Interviewer: How does the starting nanobody sit on its target, sensory transduction protein regX3?

The target is: MLLARLRAQLRQHEQSEEAVFTIGPYTFRPSAKLLVDGKGSKIRLTEKETSILKFLYRAGEKVITREVLLHEVWGYNAGITTHTLETHIYRLRQKIERDPSNAQLLVTEGGGYKLVP

The starting binder is: EVQLVESGGGVVQPGGSLRLSCAASGFTVSKSIMYWYRQAAGIERELIARIRGSGNIFYVDSVKGRFTISRDNSENTMYLQMNSLRAEDTGLYYCAAIVDLEERNVIALYWGQGTLVTVSS

The two are predicted to dock like this:
């Protein structure tokens, strides 16, 4: 239940290895900007897509409002609009949802988004 | 419920100092990401400093070395120490917070009302 969202991250590598998260059928490696499914297929993510997933994952299935995402992912002085965020959500859904028109992992809710891992 | 109240603004000479306070209620400052913004006349609000729950701090270049963000968890208050003030620092200073509204299962952004800083040349 909640433990599946609160991963203990044992990171003691000789290199700068980052946290590894589970999102639905994927293993998410933020430092590599990569999702890997159970068959070993790889999905590459952009920097912004990685940041969105990371922030939503850390929120523990809580809804993150659009304003929060804009501030945290794009920074302080962005001339960035909700259109920019929505474009990135669309692209993410194309990459991770079984049916992008019926999102199950990256869900729109309450003026924002949440991640159902 | 959630409130942010800024104080400490005023009139100061160039080169002077001020300390702004952001008193929080309805949430715990040490568990939130908090910001200082400023707004000069005719300009959009700009971020000047951020402190994360972890204690990680960010400053924009224009204030680095002159401004120090901090918090006092026992007073549930965030501060901005402003030194070596310049005329271009004049503006309305806002605090903001990303707050976990646990009862609503939502994380949202809240703003204070602002406190005016005037650096008279």
């Amino acid at each position: 239940m909640l433990l599946a969202r609160l991963r203990a991250q044992l990171r003691q590598h000789e290199q700068s290895e980052e946290a590894v998260f589970t999102i639905g059928p994927y293993t998410f490696r933020p430092s590599a900007k990569l999702l890997v499914d159970g068959k070993g297929s790889k999905i590459r993510l952009t920097e912004k897509e990685t940041s969105i997933l990371k922030f939503l994952y850390r929120a523990g299935e809580k809804v993150i409002t659009r304003e929060v995402l804009l501030h945290e992912v794009w920074g302080y002085n962005a001339g960035i609009t909700t259109h920019t965020l929505e474009t990135h959500i669309y692209r993410l859904r194309q990459k991770i949802e079984r049916d992008p028109s019926n999102a199950q992992l990256l869900v729109t809710e309450g003026g924002g988004y949440k991640l159902v891992p | 419920e959630v409130q942010l109240v800024e104080s400490g603004g005023g009139v100061v000479q160039p080169g002077g100092s001020l300390r702004l306070s952001c008193a929080a209620s309805g949430f715990t400052v040490s568990k939130s990401i908090m910001y200082w913004y400023r707004q000069a006349a005719g300009i959009e609000r700009e971020l000047i400093a951020r402190i994360r729950g972890s204690g990680n701090i960010f400053y924009v270049d224009s204030v680095k070395g002159r401004f120090t963000i901090s918090r006092d968890n026992s007073e549930n208050t965030m501060y901005l120490q402003m030194n070596s003030l310049r005329a271009e620092d004049t503006g309305l200073y806002y605090c903001a917070a990303i707050v976990d509204l646990e009862e609503r299962n939502v994380i949202a952004l809240y703003w204070g009302q602002g406190t005016l800083v005037t650096v008279s040349s």

Designer: Numbering sequentially along each chain, the binder's CDR3 loop pairs backbone to backbone with a target strand at Val63 and Thr65. CDR and framework side chains meet the target helix bearing Glu67, Val68, His71 and Glu72, and the loop at Tyr76. All structures and binding effects here are computed predictions, not laboratory measurements.

Interviewer: Binder Leu109, in CDR3, rests against target Glu67 and His71. With Leu109 to Phe, does the binder become less sticky?

Designer: No, it is predicted to be about equally sticky. Phe meets the same two residues, apparently adding little, so Leu stays.

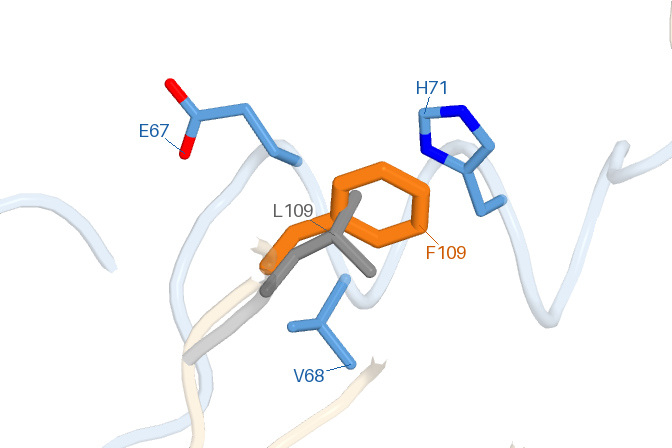
Leu109 to Phe beside target Glu67, Val68 and His71, with the old side chain gray, the new one orange and target residues blue. In every panel, a dashed line is a polar contact in that particular model; the discussion ignores those that don't recur across predictions.

Interviewer: Tyr35, in CDR1, hydrogen bonds to target Glu72. Would Tyr35 to Ala bind any differently from the running best?

Designer: Essentially no differently, as modelled. Ala only grazes target His71. Binder Ile98 gains contact with that histidine, Leu109 loses it, and Trp111 loses its hydrogen bond to target Glu67. The tyrosine's bond seems dispensable.

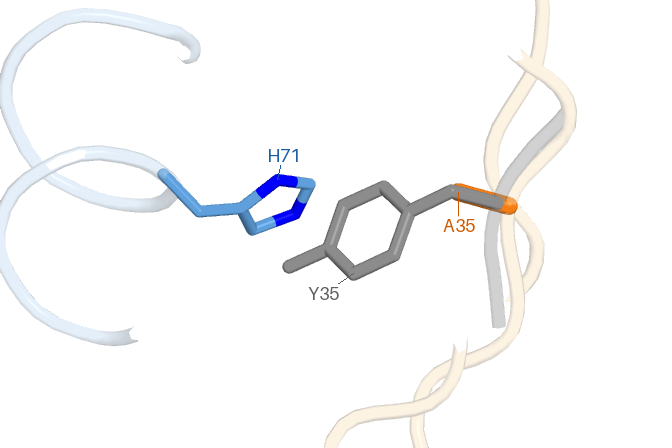
Tyr35 to Ala near target His71, with the old binder laid onto the new pose.

Interviewer: Back at the leucine against target Glu67 and His71, can Leu109 to Tyr be regarded as beneficial?

Designer: No, it is predicted to be detrimental, although Tyr keeps both contacts and adds target Val68. Since Phe is tolerated, the hydroxyl may be costly to bury here.

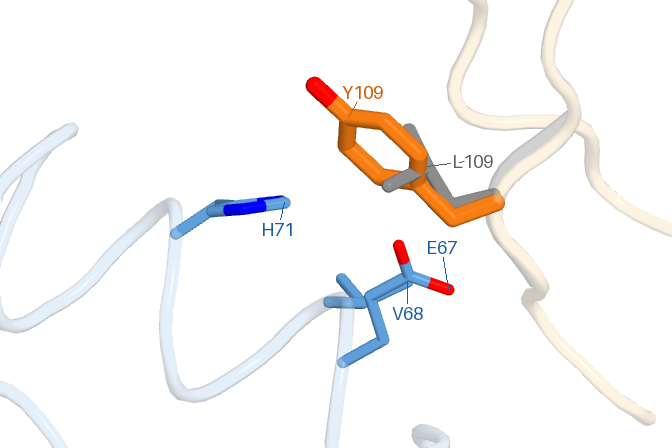
Leu109 to Tyr beside target Glu67, Val68 and His71.

Interviewer: Arg50, in CDR2, just brushes target Glu72. Tell me whether Arg50 to Asn affects binding.

Designer: It doesn't appear to in the prediction. Asn makes no consistent target contact, while binder Tyr35 gains one with target His71. The arginine probably contributes little.

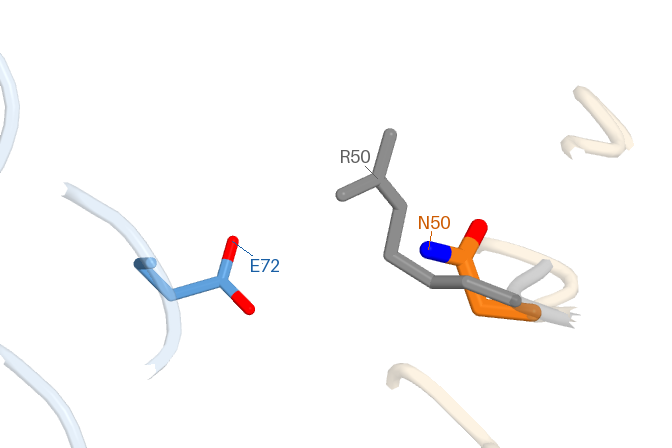
Arg50 to Asn near target Glu72.

Interviewer: Val106, in CDR3, lightly touches target Val63 and Thr65. Is it true that Val106 to Ile would impair recognition?

Designer: Not true; predicted recognition stays steady. Ile settles against both residues, and binder Tyr35 and Trp111 gain contact with target His71 and Tyr76, respectively. The extra contacts bring no evident benefit.

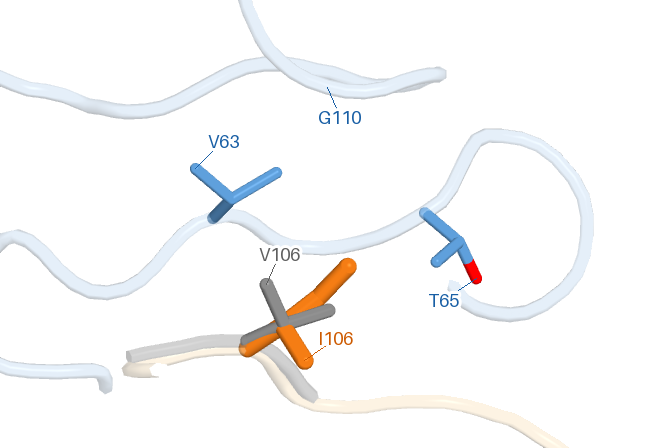
Val106 to Ile beside target Val63, Thr65 and Gly110.

Interviewer: Ile107, in CDR3, nestles against target Ala59, Lys62 and Ile64, with backbone bonds to Val63 and Thr65. Suppose we have Ile107 to Tyr. Is this a poorer binder?

Designer: Yes, a poorer one by prediction. Those contacts persist, and binder Ile33 and Val106 gain contact with target Phe55 and Val63, respectively, but binder Trp111 loses its bond to target Glu67. Accommodating the larger ring may disturb the interface elsewhere.

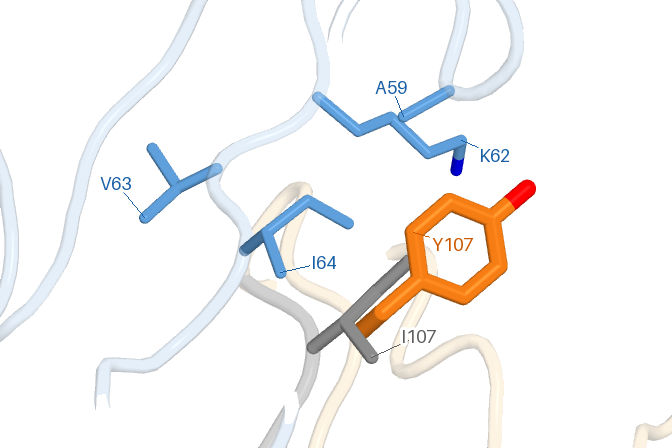
Ile107 to Tyr among target Ala59, Lys62, Val63 and Ile64.

Interviewer: With Leu109 to Ile, again at the contact with target Glu67 and His71, does the binder lose any grip?

Designer: No, the computed grip is about the same. Ile touches both, plus target Val68. This position seems to accept several nonpolar shapes.

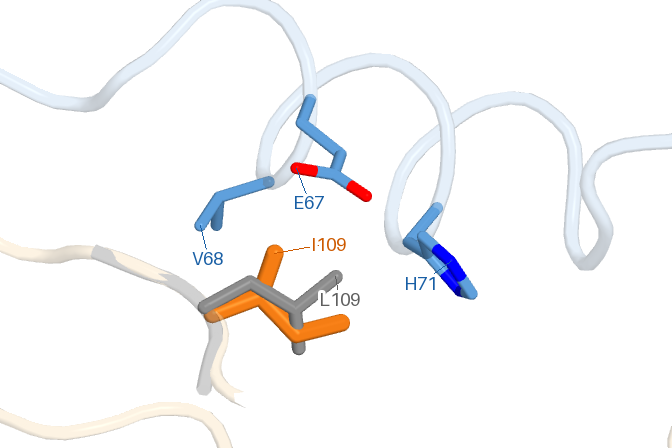
Leu109 to Ile beside target Glu67, Val68 and His71.

Interviewer: Would Ile107 to Asp, replacing the side chain against target Ala59, Lys62 and Ile64, make the mutant bind differently?

Designer: Yes, far more weakly in the prediction, with no reliable pose to inspect. A short, charged side chain probably suits this largely nonpolar patch badly, since burying a carboxylate strips away its water.

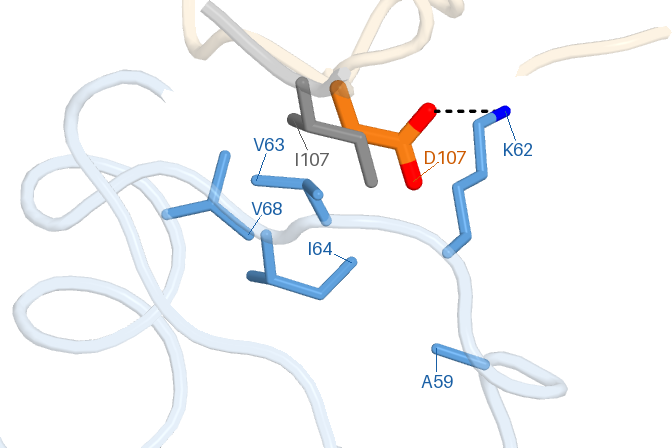
Ile107 to Asp with target Ala59, Lys62, Val63, Ile64 and Val68.

Interviewer: Ala108, in CDR3, skims target Thr65 and Val68. Is Ala108 to Leu beneficial for engagement?

Designer: No, it is predicted to be severely detrimental. No dependable pose emerges, though I suspect there is too little room for Leu. The starting design remains the running best.

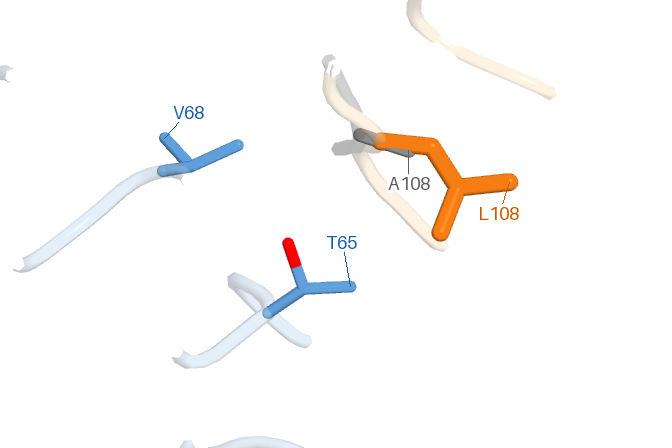
Ala108 to Leu with target Thr65 and Val68.

Interviewer: Tyr35 to Phe removes the binder hydroxyl that bonds to target Glu72. Does that affect binding?

Designer: It seems to: predicted binding improves, and this mutant becomes the running best. Phe lies against target His71. Since Ala gives no gain, the benefit likely comes from keeping the ring while shedding its polar tip.

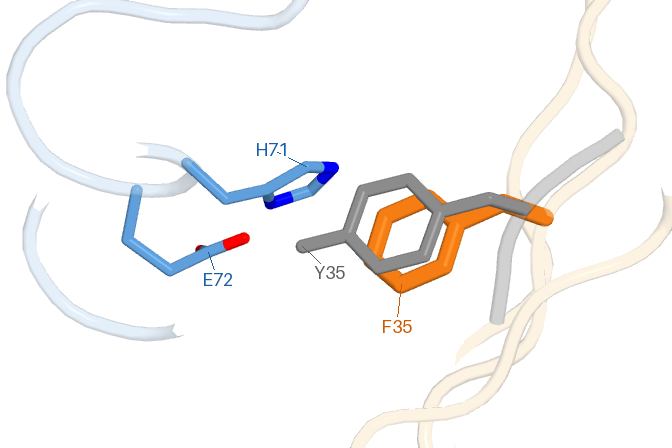
Tyr35 to Phe beside target His71 and Glu72.

Interviewer: Asp100, in CDR3, touches target Lys62 and forms a salt bridge with it. Asp100 to Tyr would impair recognition: true?

Designer: Not true; modelled recognition improves, so Tyr100 joins Phe35 in the running best. The salt bridge goes, but Tyr still contacts the lysine, whose long hydrocarbon stem may suit a ring. Binder Asn105 also gains a hydrogen bond to the target's Glu61 backbone, and binder Val106 settles onto target Val63.

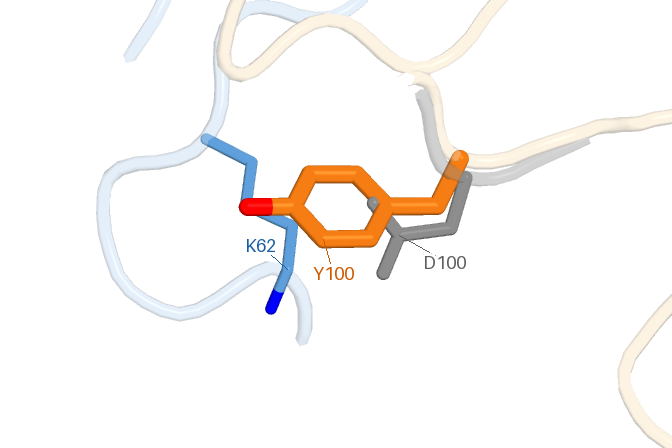
Asp100 to Tyr beside target Lys62.

Interviewer: Suppose we take that valine, now against target Val63, and make Val106 to Trp. Is the binder poorer?

Designer: Yes, it is expected to be poorer. Trp still meets target Val63, but the binder shifts position, perhaps to accommodate the bulk.

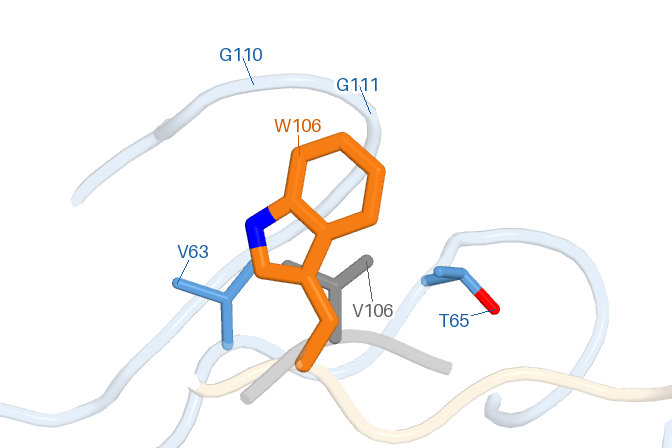
Val106 to Trp near target Val63, Thr65, Gly110 and Gly111.

Interviewer: At that same contact with target Val63, does Val106 to Ile make the current running best less sticky?

Designer: No, predicted stickiness is about equal, and Val stays. Ile reaches target Thr65 as well as Val63, but these similar, branched side chains seem interchangeable here.

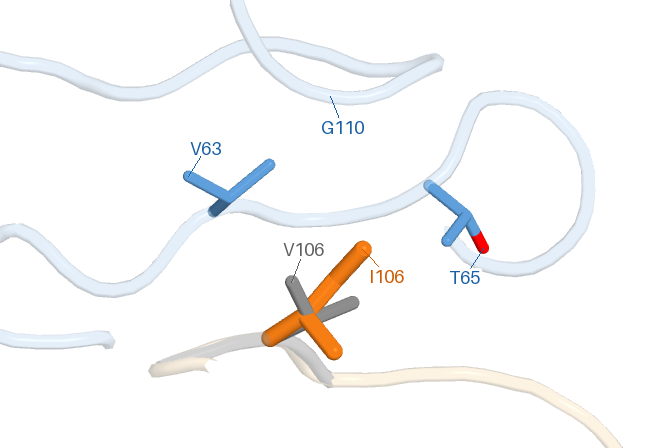
Val106 to Ile near target Val63, Thr65 and Gly110.

Interviewer: Asn105, in CDR3, bonds to the target's Glu61 backbone, touches Lys62 and pairs backbones with Val63. Would Asn105 to Met bind any differently?

Designer: Yes, more weakly, as computed. Only the backbone pairing survives. Met lacks the amide that probably holds this position against the target loop.

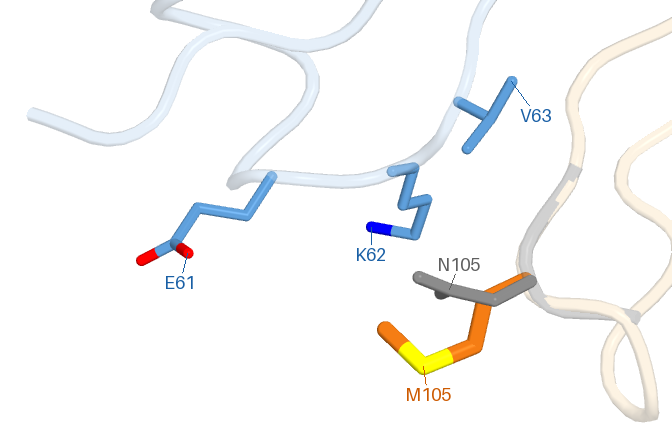
Asn105 to Met beside target Glu61, Lys62 and Val63.

Interviewer: Binder Ala108 still only skims target Thr65 and Val68. With Phe35 and Tyr100 present, can Ala108 to Leu be called beneficial?

Designer: No, the predicted effect is detrimental. Leu contacts target Thr65, but the pose moves and binder Tyr37 loses contact with target Tyr76. That again suggests crowding.

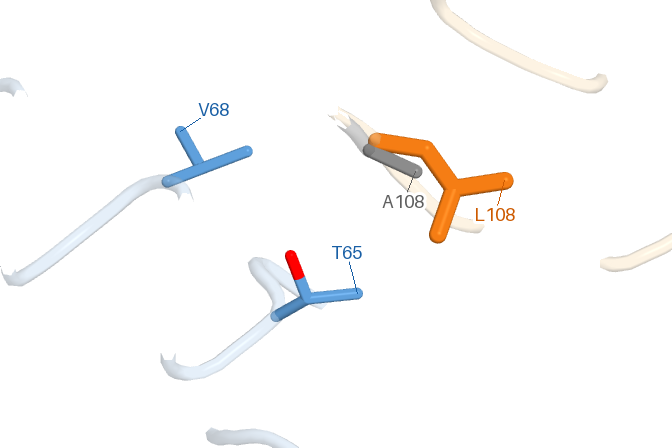
Ala108 to Leu beside target Thr65 and Val68.

Interviewer: Ile33, in CDR1, has no consistent target contact. Tell me whether Ile33 to Lys affects binding.

Designer: It seems to: computed binding improves, and Lys33 enters the running best. The pose adjusts, with Lys lying against target Glu72 and forming a salt bridge. Its reach and positive charge likely put an idle position to use.

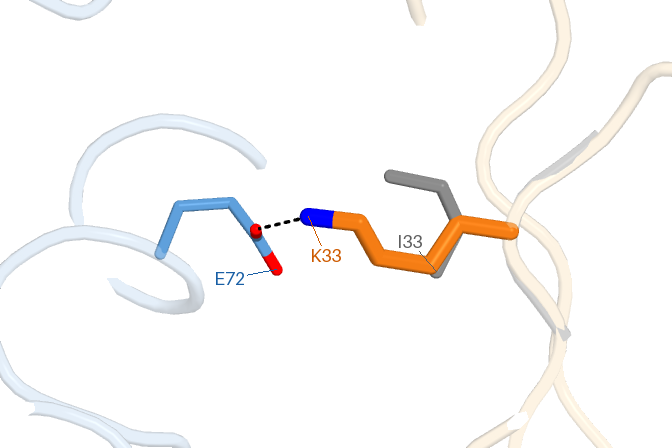
Ile33 to Lys near target Glu72, with the old binder laid onto the new pose.

Interviewer: Val106 to Gly removes the binder side chain resting on target Val63. Is it true that recognition would suffer?

Designer: True, predicted recognition is greatly impaired. Gly scarcely reaches target Val63, and binder Asn105 loses its bond to target Glu61. Lost packing and a more flexible backbone may together loosen this stretch of CDR3.

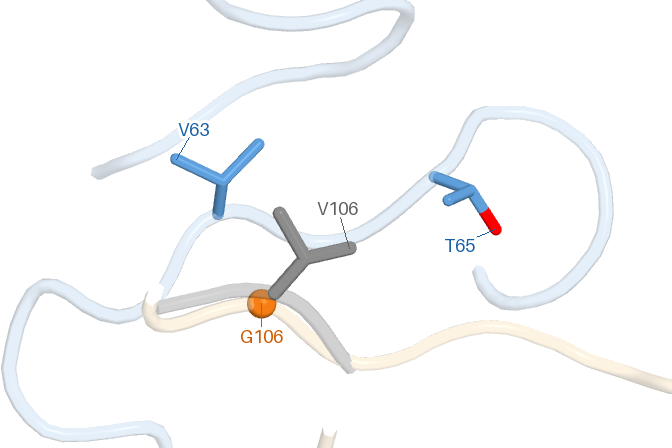
Val106 to Gly beside target Val63 and Thr65.

Interviewer: Which design is best overall?

Designer: The one combining Tyr35 to Phe, Asp100 to Tyr and Ile33 to Lys. It is predicted to bind far better than the start, with a confidently modelled interface.

Its sequence is: EVQLVESGGGVVQPGGSLRLSCAASGFTVSKSKMFWYRQAAGIERELIARIRGSGNIFYVDSVKGRFTISRDNSENTMYLQMNSLRAEDTGLYYCAAIVYLEERNVIALYWGQGTLVTVSS

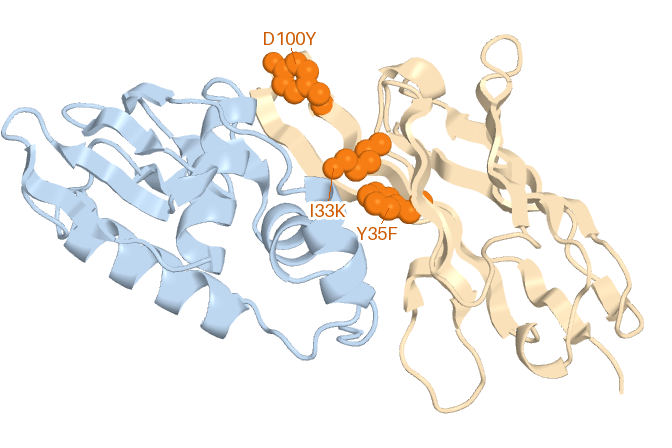
The whole final complex, with the target pale blue, the binder pale orange and side chains that differ from the start as orange spheres.

Interviewer: So what does this target want from a binder?

Designer: The predictions favor a CDR3 backbone paired with the target strand at Val63 and Thr65. Along that binder stretch, they favor Asn105 for its hydrogen bond, Val or Ile at 106, nonpolar Ile107 against target Lys62, Ile64 and Val68, and a small Ala108. Nearby, binder Tyr100 suits target Lys62 better than Asp does, despite the lost salt bridge.

At the target helix, they favor binder Lys33 opposite Glu72, Phe35 against His71, and Leu, Ile or Phe at 109 against Glu67 and His71. Binder Ile98 also meets the helix, framework Tyr37 and Trp111 hydrogen bond to it, and those two join Arg45 around target Tyr76, though no mutant tests these positions.

The predictions argue against Asp or Tyr at binder position 107, Leu at 108, Gly or Trp at 106, Met at 105 and Tyr at 109. Added contacts alone are a poor guide, because size and polarity also have to suit the spot.